Q: What surface does this minibinder cover on the SCP-2 family sterol carrier protein from Marinomonas primoryensis?

Target: MSEAKAVFESMLGRFDADEADDMEAVFQFDLDDADNYHLIIADGKCVMVEGENDDPTVTLSMDLDTLKEVMSGELDGMAAFMQGKIRAEGDIMLSTKLTQIFPL

Starting binder: SPLRRELDRLIREAEELQEELRRNLDPENDEEDREMLQLIERLLRVARAIRARGDVSDETLRAVLDGIRTIIRYARRYMEESIARQAARNQ

Backbone model:
């Protein structure tokens, strides 16, 4: 199992359905150094899918280490974005909710 | 340095945009408007912290400038959409 898949599986296990109530969104993660994944959120559920979605709500580009640091709380997501470690396209405000939807 | 002067300029532009957003958005009645104001405040806090550091490489500064520009463009487009939503609610 790839390191990236393990990271996304860990995130999926932390999914907070109450925080995502009424949310319908697709988070596309484009990793520079690993396989891409997207997370589909609908009906209080989150599904992990390997690869690219045709119409993501937001696309976040980063390397795997950055994803791990942000999702562990070691690196502030806005600071990562401002330093160019995360590039975001689409619904940027939605992306700021990642650690609410997938709490540490 | 030219990059640090541009950082100062973009921070001032973001501050002016924050004032425009405060005048045009309706955070008491629109949750997305509240979230946009929070985003701009967070942008400014991080940008000011980076400005205060003397140890930021030119490569990193260029990325920071691009990130600020991206958020400014996003926020301006958002403001237009919020104004349209408010107009629709008042009809």
């Amino acid at each position: 199992m790839s390191e990236a898949k393990a990271v996304f599986e860990s995130m999926l296990g932390r999914f907070d359905a109450d925080e995502a109530d009424d949310m319908e969104a697709v988070f596309q993660f484009d990793l520079d150094d690993a396989d891409n994944y997207h997370l589909i959120i609908a009906d209080g559920k989150c599904v992990m899918v390997e690869g690219e979605n045709d119409d993501p709500t937001v696309t976040l580009s980063m390397d795997l280490d950055t994803l791990k640091e942000v999702m562990s709380g070691e690196l502030d997501g806005m600071a990562a974005f401002m330093q160019g470690k995360i590039r975001a396209e689409g619904d940027i405000m939605l992306s700021t909710k990642l650690t609410q939807i997938f709490p540490l | 340095s030219p990059l640090r002067r541009e950082l100062d300029r973009l921070i001032r532009e973001a501050e002016e945009l924050q004032e425009e957003l405060r005048r045009n958005l309706d955070p008491e009645n629109d949750e997305e408007d509240r979230e946009m104001l929070q985003l701009i405040e967070r942008l400014l806090r991080v940008a000011r912290a980076i400005r205060a550091r003397g140890d930021v490489s030119d490569e990193t500064l260029r990325a920071v400038l691009d990130g600020i520009r991206t958020i400014i463009r996003y926020a301006r487009r958002y403001m237009e959409e919020s104004i349209a939503r408010q107009a629709a609610r008042n009809q």

A: Its second and third helices cover a hydrophobic patch formed by the target's Met78, Phe81, Met82, Ile92 and Met93, alongside the polar Asp76, Gln83, Asp91 and Lys97. All structures and binding changes here are computed, not measured.

Q: What is the expected binding outcome of Y74H, in the third helix?

A: Probably diminished binding. The binder's Tyr74 lies against target Ile92 and Met93 and hydrogen-bonds to Asp91 and the Met93 backbone. Histidine keeps only the Met93 packing, perhaps being too short to reach the other partners.

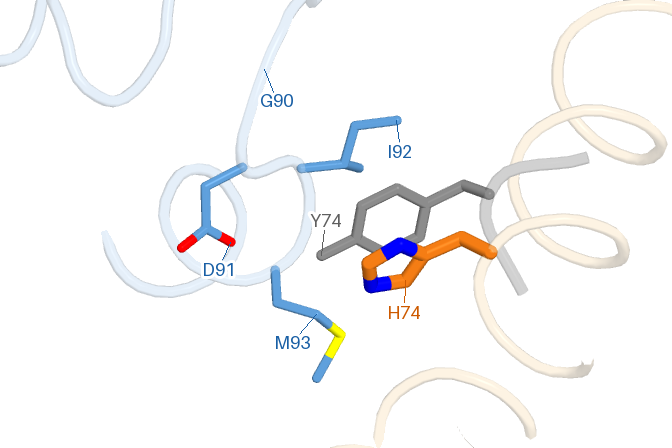
Y74H near target Asp91, Ile92 and Met93, with the old side chain gray, the new one orange and target residues blue. In every panel, a dashed line is a polar contact in that particular model; the text goes by what most predictions agree on, which may be fewer bonds.

Q: Does I50A, in the second helix, leave affinity intact?

A: Yes, predicted affinity is intact. Isoleucine only grazes target Met82, so alanine presumably has little to lose. The starting sequence remains the working design.

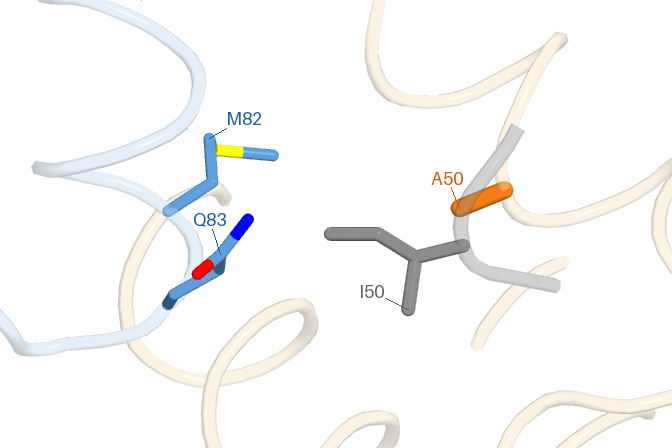
I50A beside target Met82 and Gln83.

Q: What happens to binding with V64I/I68Y, in the third helix?

A: It probably deteriorates. Binder position 64 trades its packing and backbone hydrogen bond with target Met82 for contact with Gln83. The new tyrosine bonds to the Met82 backbone, but contacts elsewhere with target Met78, Phe81 and Ile92 disappear. The combined bulk may unsettle the fit.

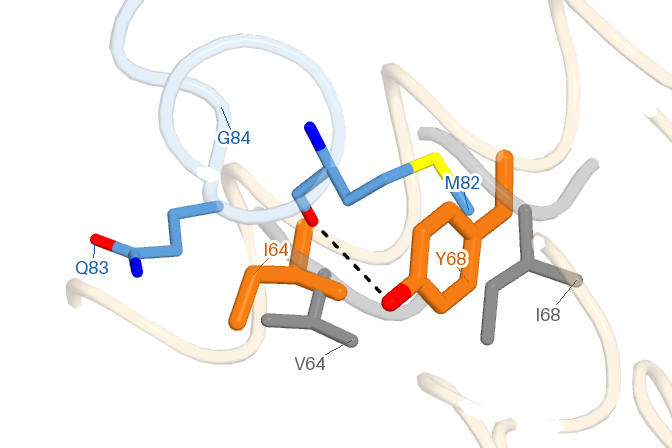
V64I/I68Y beside target Met82, Gln83 and Gly84.

Q: After T60E/Y74H, does the binder attach better?

A: No, it is predicted to attach less well. Glutamate meets target Gln83 as threonine does, while histidine again lacks the tyrosine's hydrogen bonds and hardly reaches target Met93. The first step suggests that Y74H could account for the decline.

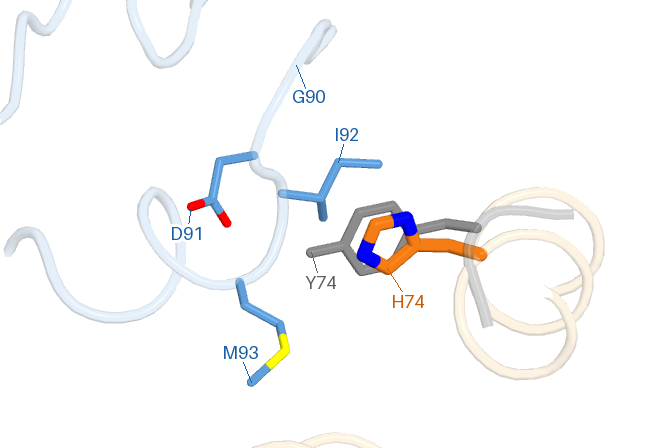
Y74H near target Gly90, Asp91, Ile92 and Met93.

Q: If we make R42Y, in the second helix, do we lose affinity?

A: No, modelled affinity is kept. Arginine's salt bridge to target Asp76 gives way to hydrogen bonds with Asp76 and the Met78 backbone, and the ring rests against both residues. The trade appears even and is not carried forward.

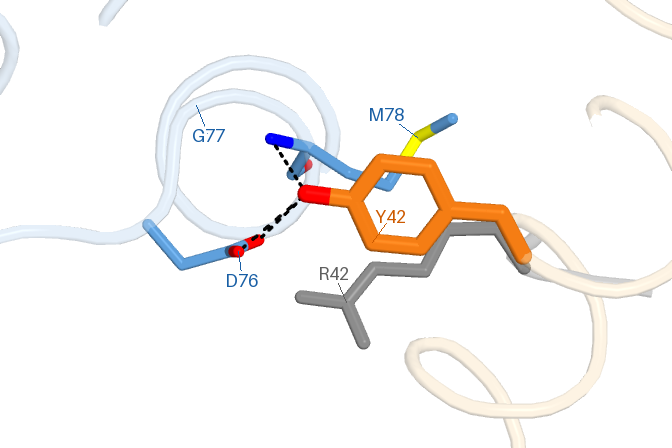
R42Y beside target Asp76 and Met78.

Q: What is the expected outcome of E32D?

A: Probably unchanged binding. Either acidic side chain merely brushes target Met93 from the second helix, and the working design stays as it is.

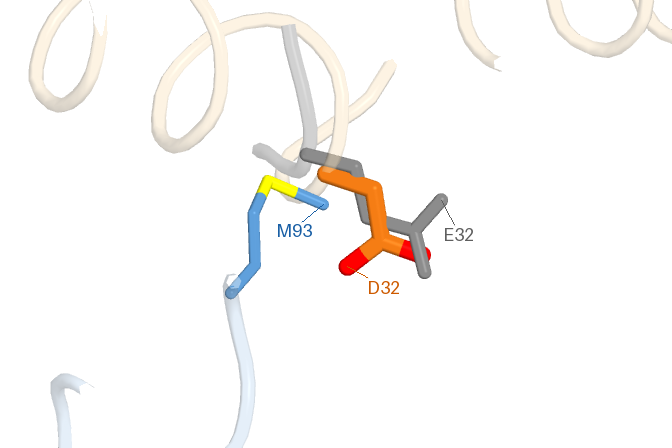
E32D near target Met93.

Q: Does L43V leave affinity where it is?

A: No, predicted affinity actually increases, and L43V enters the working design. At this second-helix position, leucine contacts target Met82, whereas valine meets both Met78 and Met82, although binder Val46 loses its Met78 contact. Valine's shape may seat better against the two flexible methionines.

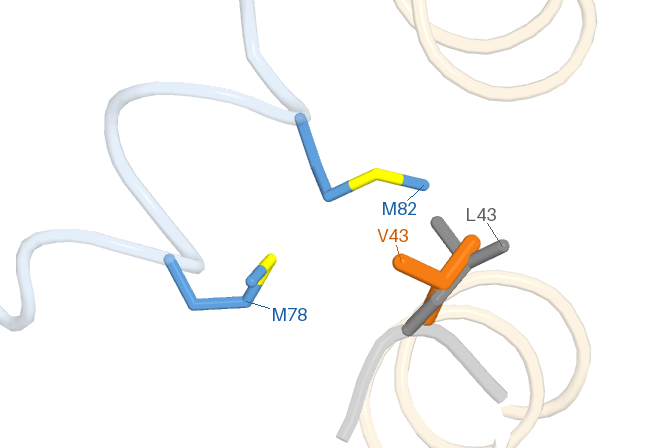
L43V beside target Met78 and Met82.

Q: What happens when the binder carries A47L, one turn along?

A: Binding probably deteriorates. Leucine presses against target Met82, which alanine only skims, but binder Val64 loses its packing there. The two side chains may compete for the same methionine.

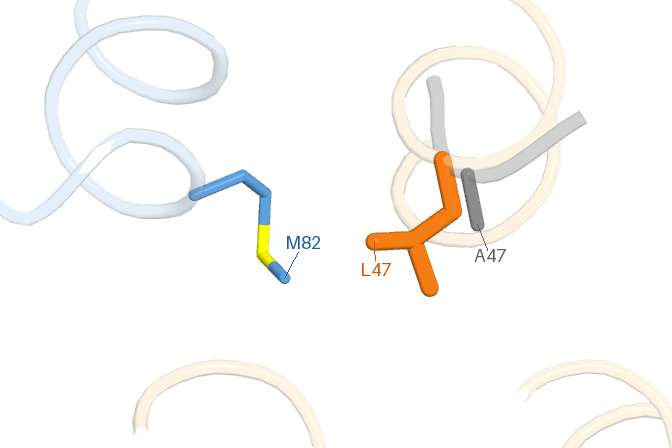
A47L beside target Met82.

Q: Does the binder attach better after I71K, in the third helix?

A: No, it is expected to attach less well. Isoleucine rests on target Phe81, while lysine forms salt bridges with target Asp22 and Glu24 in a different binding orientation. A charge probably suits the aromatic surface poorly.

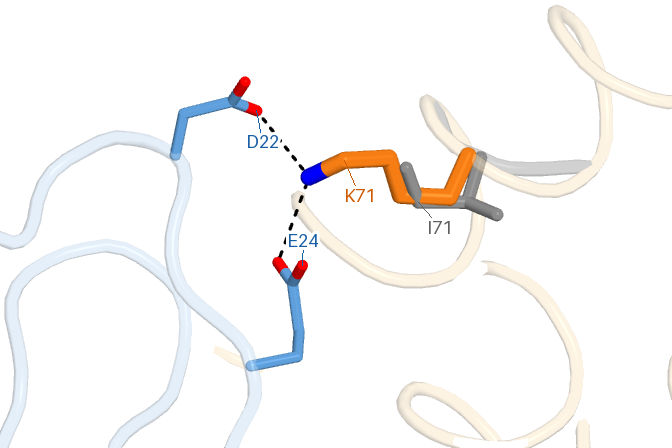
I71K near target Asp22 and Glu24, with the old binder laid onto the new pose.

Q: If we make V43E/I68V, do we lose affinity?

A: Yes, predicted affinity falls sharply, and the binder cannot be placed reliably. Its Val43 sits against target Met78 and Met82, where burying a carboxylate would plausibly be costly. Binder Ile68 only grazes Met82, but this step does not separate the substitutions.

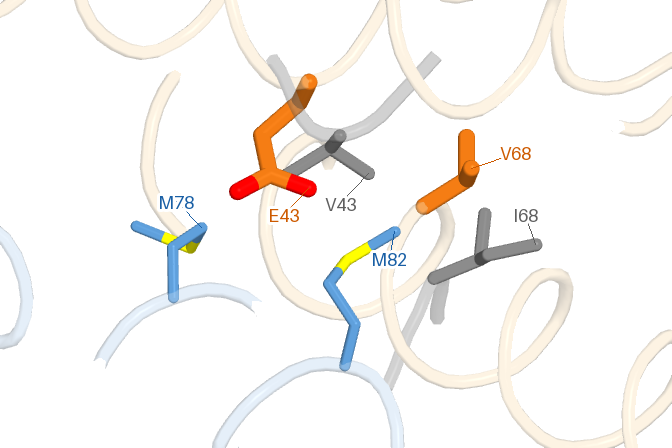
V43E/I68V near target Met78 and Met82.

Q: What is the expected outcome of M36Y/A63L, one on each contacting helix?

A: Probably greatly diminished binding. The positions keep their respective target partners, Met93 and Gln83, and some packing appears elsewhere. However, binder Tyr74 loses its hydrogen bonds and binder Thr70 leaves target Phe81, suggesting that the larger side chains displace the third helix.

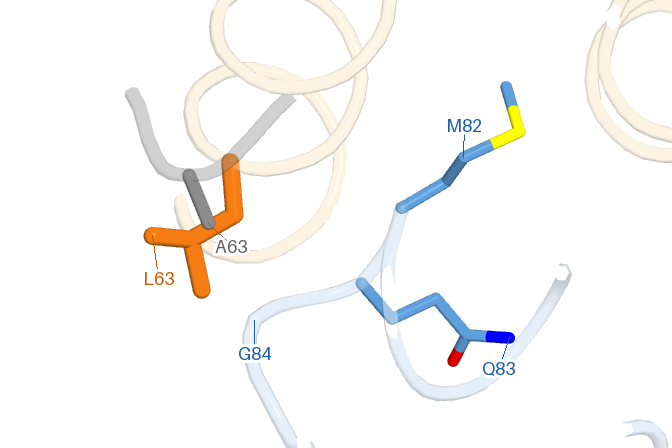
A63L beside target Met82, Gln83 and Gly84.

Q: Does A63I alone leave affinity intact?

A: No, computed affinity drops. Both alanine and isoleucine lie against target Gln83, so the contacts do not explain the loss.

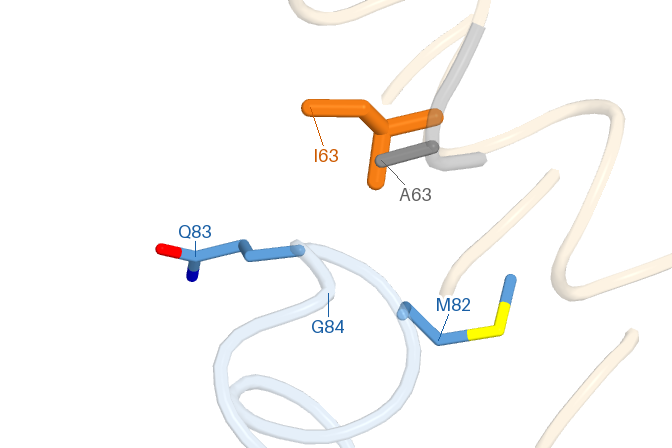
A63I beside target Met82, Gln83 and Gly84.

Q: What happens to binding with V43F/A63K?

A: It probably stays level. Phenylalanine keeps valine's contacts with target Met78 and Met82, and binder Val46 regains Met78. Lysine meets target Gly84 where alanine meets Gln83. Both may be tolerated, or their effects may cancel; neither is kept.

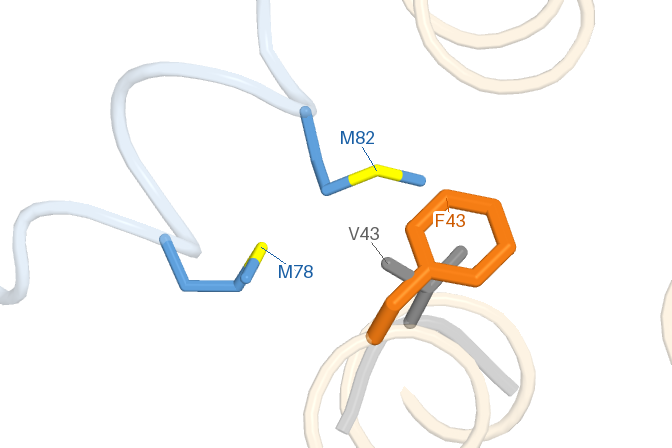
V43F beside target Met78 and Met82.

Q: After V46I/Y74R, does the binder attach better?

A: No, it is predicted to attach far less well, with no dependable arrangement of the complex. In the working design, Val46 contacts target Met82 and Tyr74 bonds to target Asp91 and the Met93 backbone. Flexible arginine may be unable to replace that ring and hydroxyl, though isoleucine could also contribute.

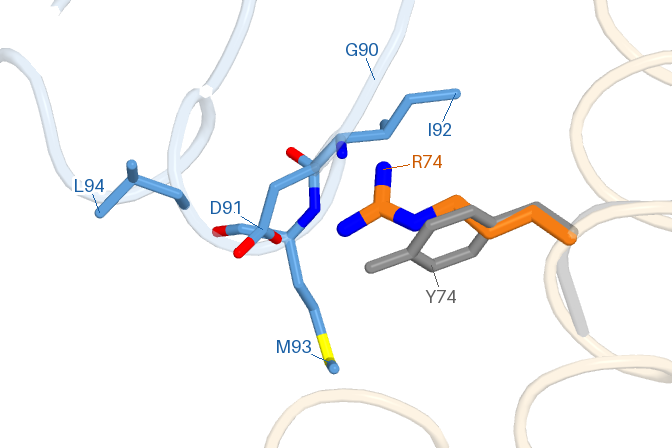
Y74R near target Asp91, Ile92 and Met93, with the variant laid onto the earlier design's pose.

Q: If we make A63G/G67A, do we lose affinity?

A: No, the predicted gain is large, and both join the working design. Glycine at 63 gives up alanine's packing on target Gln83, while alanine at 67 settles against target Phe81 and Met82, where glycine only brushes Phe81. Moving a methyl group one turn along the third helix may improve the hydrophobic fit, but neither substitution is tested alone.

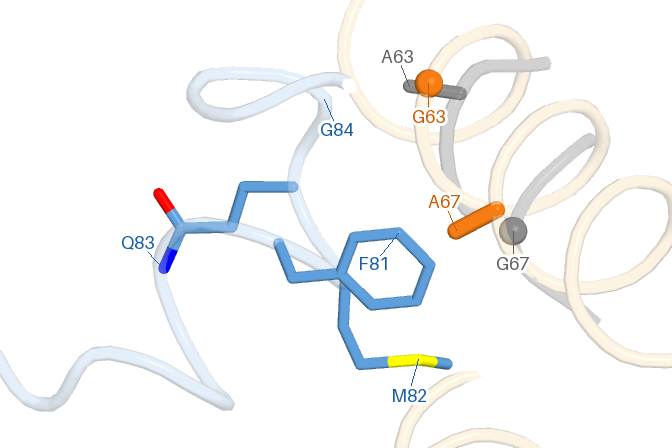
A63G/G67A beside target Phe81, Met82, Gln83 and Gly84.

Q: What is the expected outcome of I50Y?

A: Probably improved binding, and the substitution is kept. Isoleucine has no stable target contact here, whereas tyrosine hydrogen-bonds to target Gln83. Its length and polar tip likely supply what isoleucine and alanine cannot.

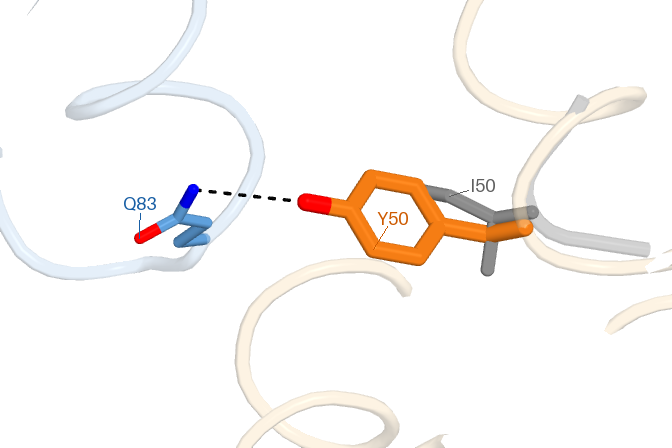
I50Y beside target Gln83.

Q: Which design is best overall?

A: The one carrying L43V/I50Y/A63G/G67A, predicted to bind far better than the start, with a confidently modelled interface.

Its sequence: SPLRRELDRLIREAEELQEELRRNLDPENDEEDREMLQLIERVLRVARAYRARGDVSDETLRGVLDAIRTIIRYARRYMEESIARQAARNQ

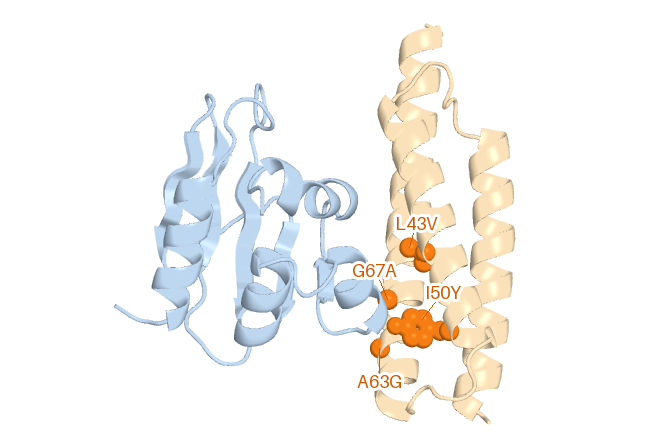
The final complex, with the target pale blue, the binder pale orange and side chains that differ from the start as orange spheres.

Q: What does this target want from a binder?

A: The predictions favor compact nonpolar side chains over the target's Phe81 and Met82, supplied by binder Val43, Val46, Val64, Ala67 and Ile71, with Thr70 alongside and Gly63 accompanying Ala67. Binder Met36 and Tyr78 cover target Met93, and binder Glu35 pairs with target Lys97. Tyrosine is favored at binder positions 74 and 50, reaching target Asp91 and Gln83 respectively.

They disfavor replacing binder Tyr74, putting charge at 71 or probably 43, and placing bulky aliphatic residues at 47 or 63. Enlarging 64 and 68 together also fares poorly. A new contact appears to help most when the existing packing and hydrogen bonds survive around it.